# Substitutions in an antibody Fv directed at archaeal SepF

Target, the archaeal cell division protein SepF: MGLFGKKKHDPILAGEGWVEDYGQKKDGRPVFKIYKLSEVDQVAEVLDFVVKGNIAIVNYSPLKFRNEFELKYAVSKFKRGIEGRGDIAALKGNYLVITGRGAVIARNPKTP

Starting Fv: VH: EVQLVESGGGLVQPGGSLRLSCAASGYTSSTYLTHWVRQAPGKGLEWIGGIFIEDSYIIFSPKFKGRFTISADTSKNTAYLQMNSLRAEDTAVYYCARYVGSGSKYYWGQGTLVTVSS VL: DIQMTQSPSSLSASVGDRVTITCRASSSISDGNLHWYQQKPGKAPKLLIYSASSLQSGVPSRFSGSRSGTDFTLTISSLQPEDFATYYCQQDYSDMTFGQGTKVEIK

Co-folded model of the target and the binder:
């Protein structure tokens, strides 16, 4: 079951044409960045981005395709890295949404 | 190139314990997955479990849960296999193998022999 | 978990012969999760082919790997005397399992 419908091609949300490092908030607003997770080593980069109060959208298809051990490990690192300070949710299509202290992911309260 | 050396094998009586070590040298990241695999004399290869050394995240074969535990010392780039309540059927050569990221490559140690016999 | 059924269990062949060894996965796995090893008596397994068809550095080009559906194949195009060994397939998708091995004997 997905929390959201299919992805729209929004340059800001999809990250297309915006593959620049937005390591800091602009004018106090959180920044969204789309990552393609192909190596476990990228987890640290994503965590650094979200602990600054930003939001990461992570496509983990490359890692899932390669090795499920690595995917489970990466998810464990994300969960531990945001424990008590952020939120994480899976979306249809092999995506994760990961947030820091500045955002909470709303979920359907009746979802089984 | 990564080199792996297993140690700690030997002769042990049934019911005894041994701890095996798998030390890695050469350039490597501590985030790589290190596996333990064994091979009884004349038999095939059997996976025991693995560990990401950096933070001791463990993946175990259900068959070996309980009697065997896996741990690591990140500062020594070393994985350990603790074997308790050993039985004759645990007699085997024990290998460690390291999975190295995007190359989908495995490096193997030379193995260490464990003999469980009265 | 995923079972790997390897065949044949043994074979005899002459130098120069084409040798084929097959592993069948019990369910679909990706090419990235299937690997081939050579093991000589008293030695550790040596990686030959990774990700179904990628040749490991230092491995002779007479070794190749391919796939058809859930059947993965290791081929030695022209068997050499040093190819006497046991060969194993290995998958690492959700756990790690090995085929039971194929012993290749050279006349």
């Amino acid at each position: 079951m997905g929390l959201f419908g299919k992805k729209k091609h929004d340059p800001i949300l999809a990250g297309e044409g915006w593959v620049e490092d937005y390591g800091q908030k602009k004018d106090g607003r959180p920044v969204f960045k789309i990552y393609k997770l192909s190596e476990v080593d990228q987890v640290a980069e994503v965590l650094d981005f979200v602990v600054k109060g930003n939001i990461a959208i992570v496509n983990y298809s490359p890692l899932k395709f390669r090795n499920e051990f690595e995917l489970k490990y990466a998810v464990s690192k994300f969960k531990r890295g945001i424990e008590g300070r952020g939120d994480i949710a899976a979306l249809k299509g092999n995506y994760l949404v990961i947030t820091g202290r500045g955002a909470v992911i709303a979920r359907n309260p009746k979802t089984p | 190139e990564v080199q792996l050396v297993e140690s700690g094998g030997g002769l042990v009586q049934p019911g005894g314990s041994l701890r095996l070590s798998c030390a890695a040298s050469g350039y490597t990241s501590s985030t790589y997955l290190t596996h333990w695999v064994r091979q009884a004399p004349g038999k095939g290869l059997e996976w025991i479990g693995g560990i990401f050394i950096e933070d001791s995240y463990i993946i175990f074969s259900p068959k070996f849960k309980g009697r065997f535990t896996i741990s690591a010392d990140t500062s020594k780039n070393t994985a350990y296999l603790q074997m308790n309540s050993l039985r004759a059927e645990d007699t085997a050569v024990y290998y460690c193998a390291r999975y190295v990221g995007s190359g989908s490559k495995y490096y193997w140690g030379q193995g260490t022999l464990v003999t469980v016999s009265s | 978990d995923i079972q790997m059924t390897q065949s044949p269990s043994s074979l005899s062949a002459s130098v120069g012969d084409r040798v084929t060894i097959t592993c069948r996965a019990s369910s679909s796995i990706s090419d990235g999760n299937l690997h081939w090893y050579q093991q000589k008596p008293g030695k550790a397994p040596k990686l030959l082919i990774y990700s179904a068809s990628s040749l490991q550095s230092g491995v002779p080009s007479r070794f190749s790997g391919s796939r058809s559906g859930t059947d993965f194949t290791l081929t030695i195009s022209s068997l050499q005397p040093e190819d006497f060994a046991t060969y194993y397939c290995q998958q690492d998708y959700s756990d790690m399992t090995f085929g039971q091995g194929t012993k290749v004997e050279i006349k």

The site is largely helical and comprises SepF E39 to D41, K64 to E70, K72, Y73, S76, K77 and R80, with E39 and N67 in loops. Antibody residues are marked HC (heavy chain) or LC (light chain) and numbered sequentially along each chain; unmarked residues belong to SepF. All structures and effects on binding are computational predictions, not measurements.

In the starting model, F69 is surrounded by HC L33, HC H35, HC W47, HC F52 and HC I59. CDR-H2 also covers Y73, and HC E54 and HC D55 form salt bridges with K77 and R80, respectively. Each variant is built from and compared with the working design, the best sequence up to that point.

1. LC N33Q, in CDR-L1, improves the modelled interface. The asparagine only grazes F65, R66 and N67, whereas the glutamine hydrogen-bonds to the backbone of K64 and rests against F65. The extra methylene probably brings the amide within reach of the target's main chain. The substitution enters the working design.

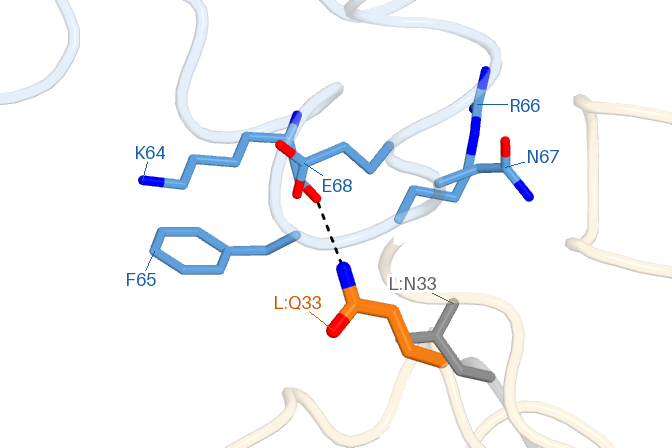
LC N33Q is shown with the old side chain in gray, the new one in orange and SepF K64 to E68 in blue. Each close-up shows one of several predicted models, with close polar atoms joined by dashes; a bond that most other predictions lack is treated as absent in the text.

2. LC Y93S, in CDR-L3, gives a predicted gain and is retained. The tyrosine lies against E68; with serine, the main chain at this position hydrogen-bonds to that of E68. Because this bond involves no side chain, the likely benefit of removing the ring is that the backbones can approach each other.

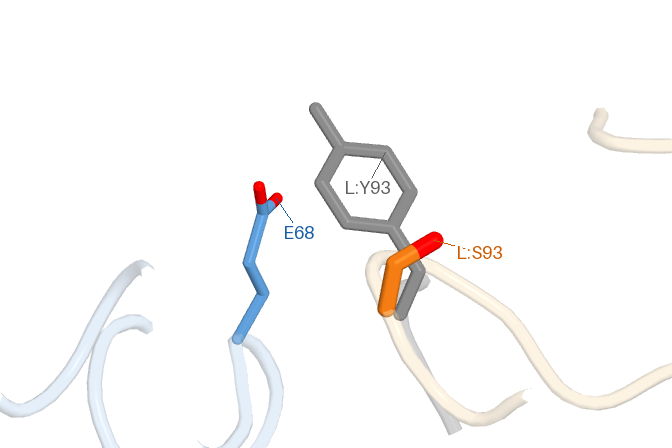
LC Y93S is shown beside SepF E68.

3. HC I58L + HC S104N scores above the working design, and both substitutions are carried forward. In CDR-H3, HC N104 settles against R66, which the serine hardly reaches. In CDR-H2, neither residue at HC 58 keeps a contact with SepF. Elsewhere, HC Y99 gains a hydrogen bond to N67, and LC D92 comes to lie against N67. HC S104N has the more visible role, but neither substitution is tested alone, so the gain belongs to the pair.

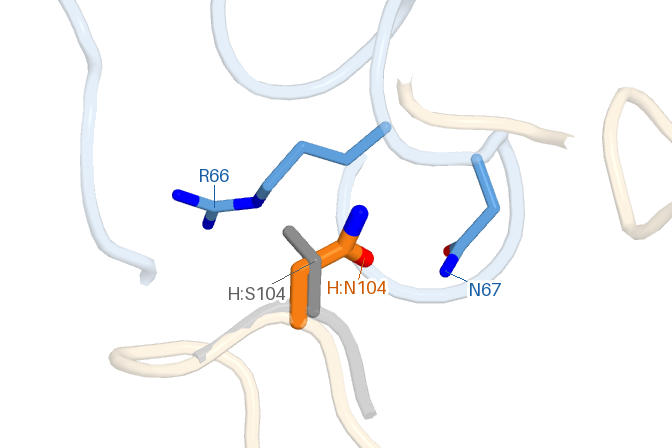
HC S104N is shown near SepF R66 and N67, with the earlier binder superimposed on the new pose.

4. HC Y57M, in CDR-H2, causes a large predicted loss. The tyrosine lies across K72, Y73 and S76, while methionine no longer reaches S76. HC Y99 shifts its hydrogen bond from N67 to R66 and LC D92 leaves N67, although HC Y106 gains a bond there. A flexible side chain seems to cover this helical surface less well than a broad, rigid ring.

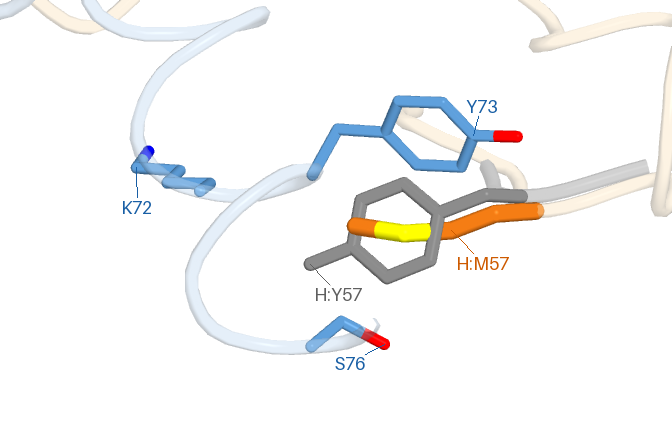
HC Y57M is drawn with SepF K72, Y73 and S76.

5. With LC D95G, in CDR-L3, the modelled interaction gets weaker. Both residues make only marginal contact with F69, so the cause is probably indirect. LC S93 loses its backbone bond to E68, LC D92 comes away from N67, and HC Y99 exchanges N67 for R66. Glycine may loosen the loop that positions the neighbouring LC contacts.

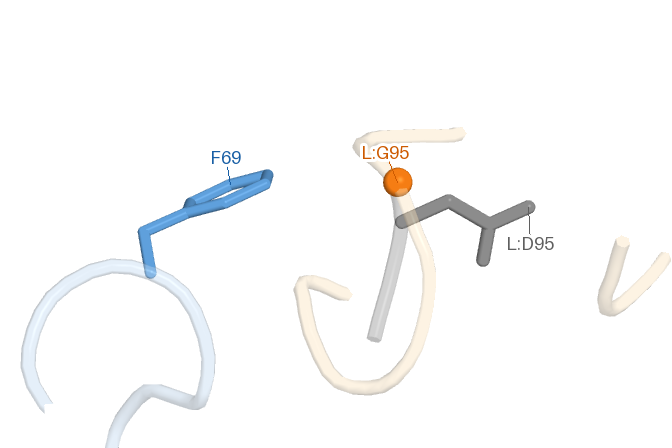
LC D95G appears alongside SepF F69.

6. LC Q33F scores far below the working design. Phenylalanine sits against F65 and E68, but its side chain cannot replace the glutamine's hydrogen bond to the K64 backbone, and its contact with R66 is gone. HC G101 and HC N104 also lose their interactions with R66, and HC Y99 its bond to N67. Added hydrophobic surface apparently does not compensate for the amide.

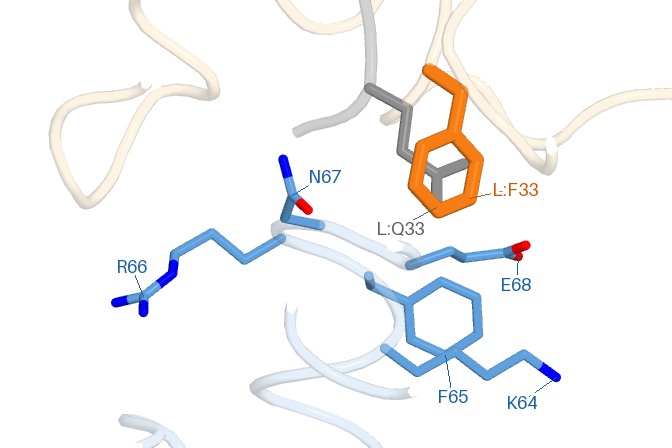
LC Q33F is shown with the SepF segment K64 to E68.

7. LC S94W, in CDR-L3, is predicted to be very harmful. Serine merely brushes E68, F69 and K72, whereas tryptophan presses against E68 and K72. Despite this closer local contact, HC Y99 and LC D92 both lose their hold on N67. The bulky indole may shift the way the antibody sits on the target.

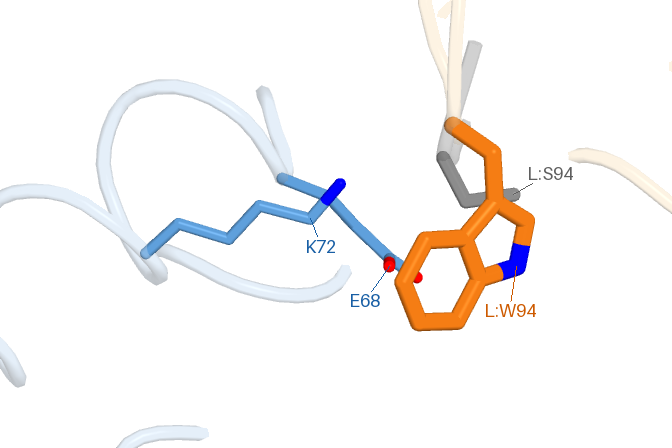
LC S94W is drawn next to SepF E68 and K72.

8. With HC D55L + LC M96R, the modelled interface deteriorates sharply, and the antibody can no longer be placed reliably on SepF. In the working design, HC D55 lies against Y73, hydrogen-bonds to it and forms a salt bridge with R80, while LC M96 contacts F69. Leucine cannot make those polar interactions, and arginine would bring a charge into the mostly hydrophobic surroundings of F69. Either change, or both, could be responsible.

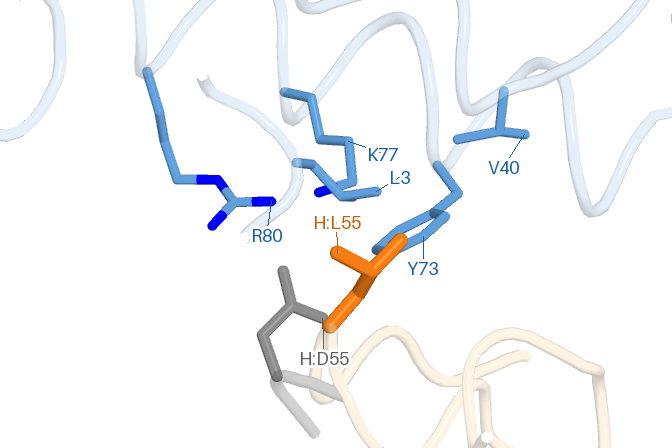
HC D55L is shown with the variant superimposed on the earlier design's pose, among SepF residues including Y73, K77 and R80.

9. HC Y99L, in CDR-H3, leads to a predicted loss. Leucine preserves the contact with E70 but has no hydroxyl to bond with N67. The contacts of HC Y57 with K72 and LC D92 with N67 also disappear, as does the backbone bond from HC G101 to R66. The tyrosine's length and polar tip thus appear to contribute beyond simple packing.

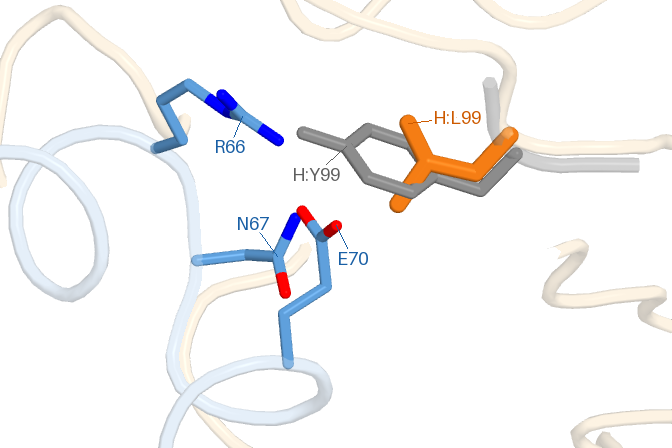
HC Y99L appears with SepF R66, N67 and E70.

10. HC Y57I makes the modelled interaction much weaker. The variant has no dependable binding pose, so its contacts cannot be compared. A short, β-branched side chain is plausibly unable to span K72, Y73 and S76 as tyrosine does. Together with the methionine variant, this suggests that hydrophobicity alone is insufficient here.

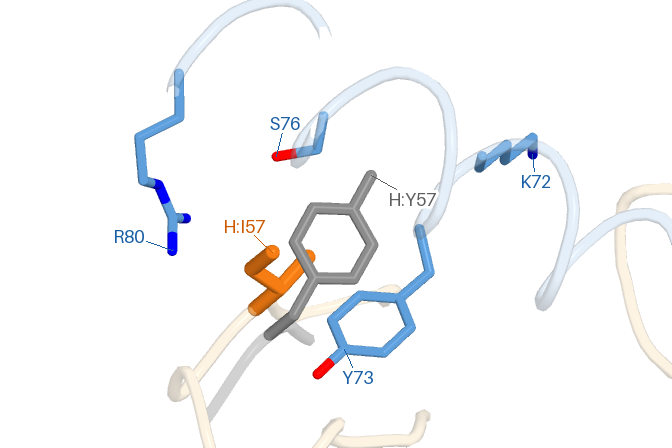
HC Y57I is drawn with SepF K72, Y73, S76 and R80.

11. LC S93E scores below the working design. The main-chain bond to E68 gives way to a glancing contact. HC Y99 moves its hydrogen bond from N67 to E70, and HC G101 and HC N104 release R66, although LC Q33 gains a bond to the F65 backbone. Repulsion from E68 may contribute, but since neutral tyrosine also scores below serine, size is the simpler shared explanation.

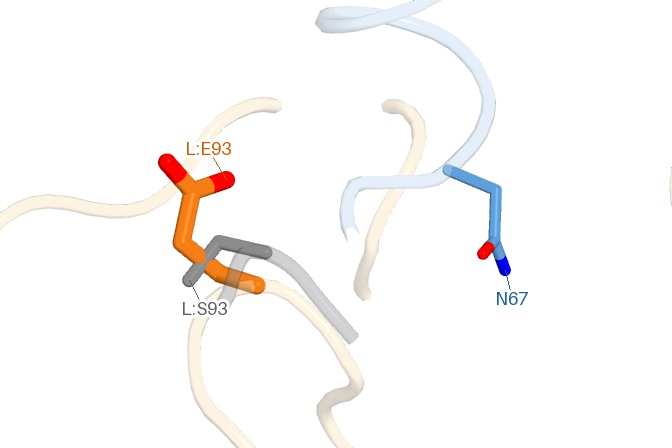
LC S93E is shown near SepF N67.

12. LC Q33M brings a large predicted loss. Like phenylalanine, methionine contacts F65 and E68 and lacks the bond to the K64 backbone. HC Y99 turns from N67 to R66, and LC D92 parts from N67. Because methionine is close to glutamine in size, the result points to the amide, at the appropriate reach, as the important feature.

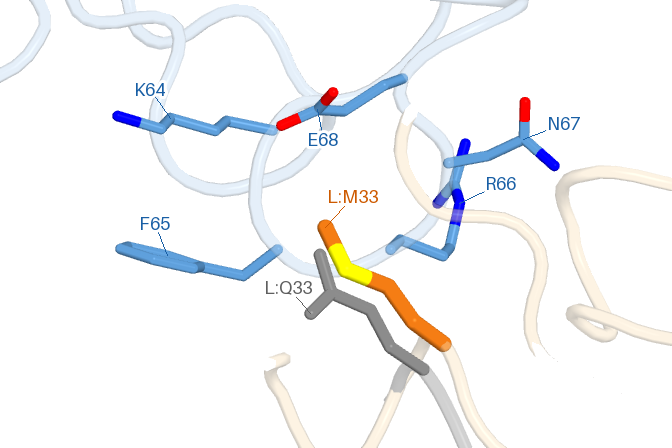
LC Q33M appears beside SepF K64 to E68.

13. HC Y106F, in CDR-H3, scores far below the working design. The tyrosine lies only at the fringe of N67 and F69, and phenylalanine has no persistent target contact. HC Y99 bonds to R66 and E70 in place of N67, and LC D92 also loses N67. The hydroxyl may help organize this polar region, but the sparse direct contacts do not explain so large an effect.

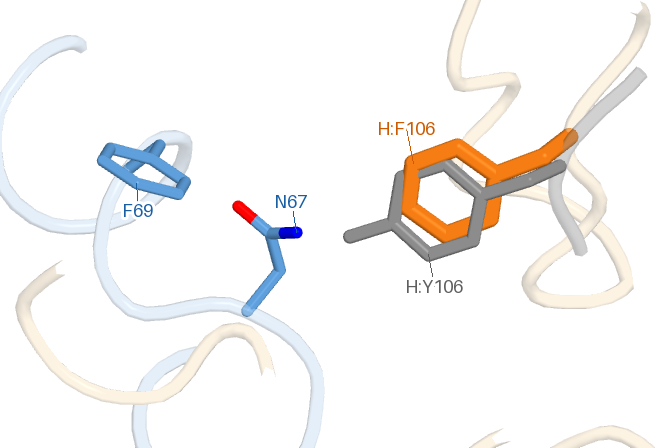
HC Y106F is drawn with SepF N67 and F69.

14. HC T34I, in CDR-H1, is predicted to be helpful and joins the working design. Neither residue engages SepF consistently, so direct contacts do not account for the gain. The position lies between HC L33 and HC H35, which both contact F69, and better packing inside the antibody domain might steady them.

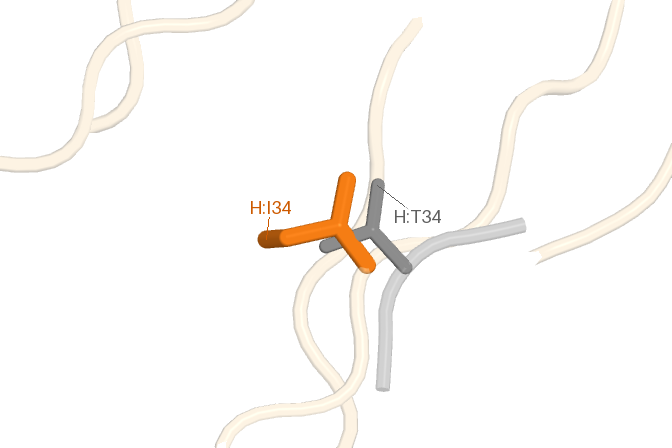
HC T34I is shown with no SepF residue near enough to be drawn.

15. With HC F52S, in CDR-H2, the modelled interface deteriorates. Phenylalanine spans F69, E70 and Y73, whereas serine reaches only Y73, to which it adds a hydrogen bond. HC Y99 and LC D92 lose their interactions with N67, and LC S94 loses the packing against E68 that it has in the working design. The new bond seems a poor exchange for the ring's broad coverage.

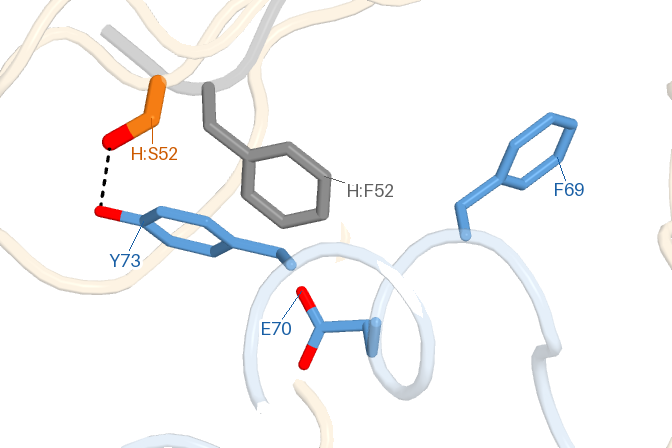
HC F52S appears with SepF F69, E70 and Y73.

16. HC Y57S is predicted to be strongly harmful. Serine keeps contact with Y73 but not with K72 or S76. HC D55 also loses a salt bridge to K77, and LC D92 its contact with N67. A small polar residue therefore serves no better than the aliphatic ones as a stand-in for tyrosine, which supports a role for the ring, although its hydroxyl is not tested separately.

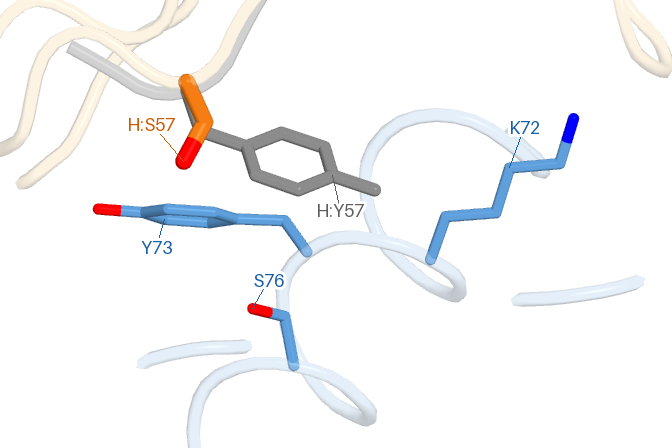
HC Y57S is shown against SepF K72, Y73 and S76.

17. HC G101N, in CDR-H3, weakens the modelled interaction. Asparagine hydrogen-bonds to E39 and leans on R66, but the glycine's backbone bond to R66 is lost, along with the interactions of HC Y99 and LC D92 with N67. Glycine may permit a loop conformation that a side chain disturbs.

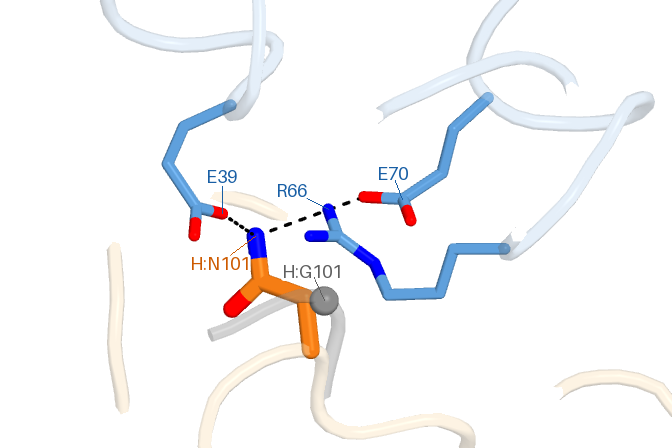
HC G101N is drawn with SepF E39, R66 and E70.

The best design is variant 14, which carries HC T34I + HC I58L + HC S104N + LC N33Q + LC Y93S. It scores far above the starting Fv, and its interface is predicted with moderate confidence.

Final Fv: VH: EVQLVESGGGLVQPGGSLRLSCAASGYTSSTYLIHWVRQAPGKGLEWIGGIFIEDSYLIFSPKFKGRFTISADTSKNTAYLQMNSLRAEDTAVYYCARYVGSGNKYYWGQGTLVTVSS VL: DIQMTQSPSSLSASVGDRVTITCRASSSISDGQLHWYQQKPGKAPKLLIYSASSLQSGVPSRFSGSRSGTDFTLTISSLQPEDFATYYCQQDSSDMTFGQGTKVEIK

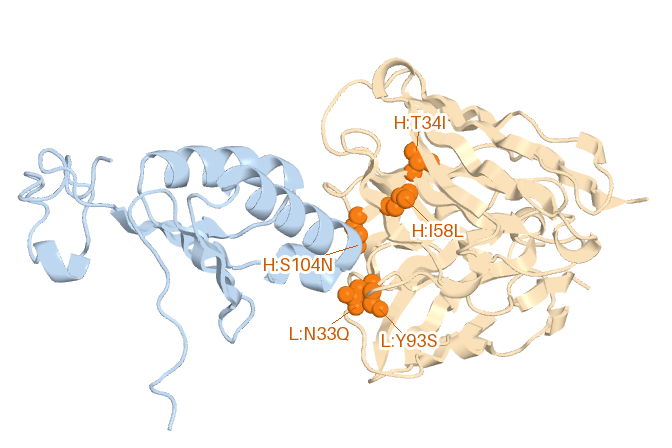
The whole final complex is shown with SepF in pale blue, the Fv in pale orange and the side chains that differ from the start as orange spheres.

On the helical face of SepF, the predictions favor aromatic coverage: phenylalanine at HC 52 over F69, E70 and Y73, and tyrosine at HC 57 over K72, Y73 and S76. HC L33, HC H35, HC W47 and HC I59 enclose F69, and the acidic HC E54 and HC D55 meet the basic patch of K77 and R80, although none of these residues is varied alone.

Along K64 to E68, the predictions favor well-placed polar groups, often bonded to the target's backbone. This means glutamine at LC 33, a small residue such as serine at LC 93, glycine at HC 101, and tyrosines at HC 99 and HC 106. Asparagine at HC 104, against R66, is supported only together with leucine at HC 58, while isoleucine at HC 34 is favored without any steady target contact.

The models disfavor removing the CDR-H2 rings, placing hydrophobic residues at LC 33, adding bulk at LC 93 or LC 94, introducing glycine at LC 95, and combining HC D55L + LC M96R. Most lower-scoring variants disturb the contacts of HC Y99 or LC D92 with N67, even from a distance, so a new local contact is best weighed against what is predicted to be lost around that residue.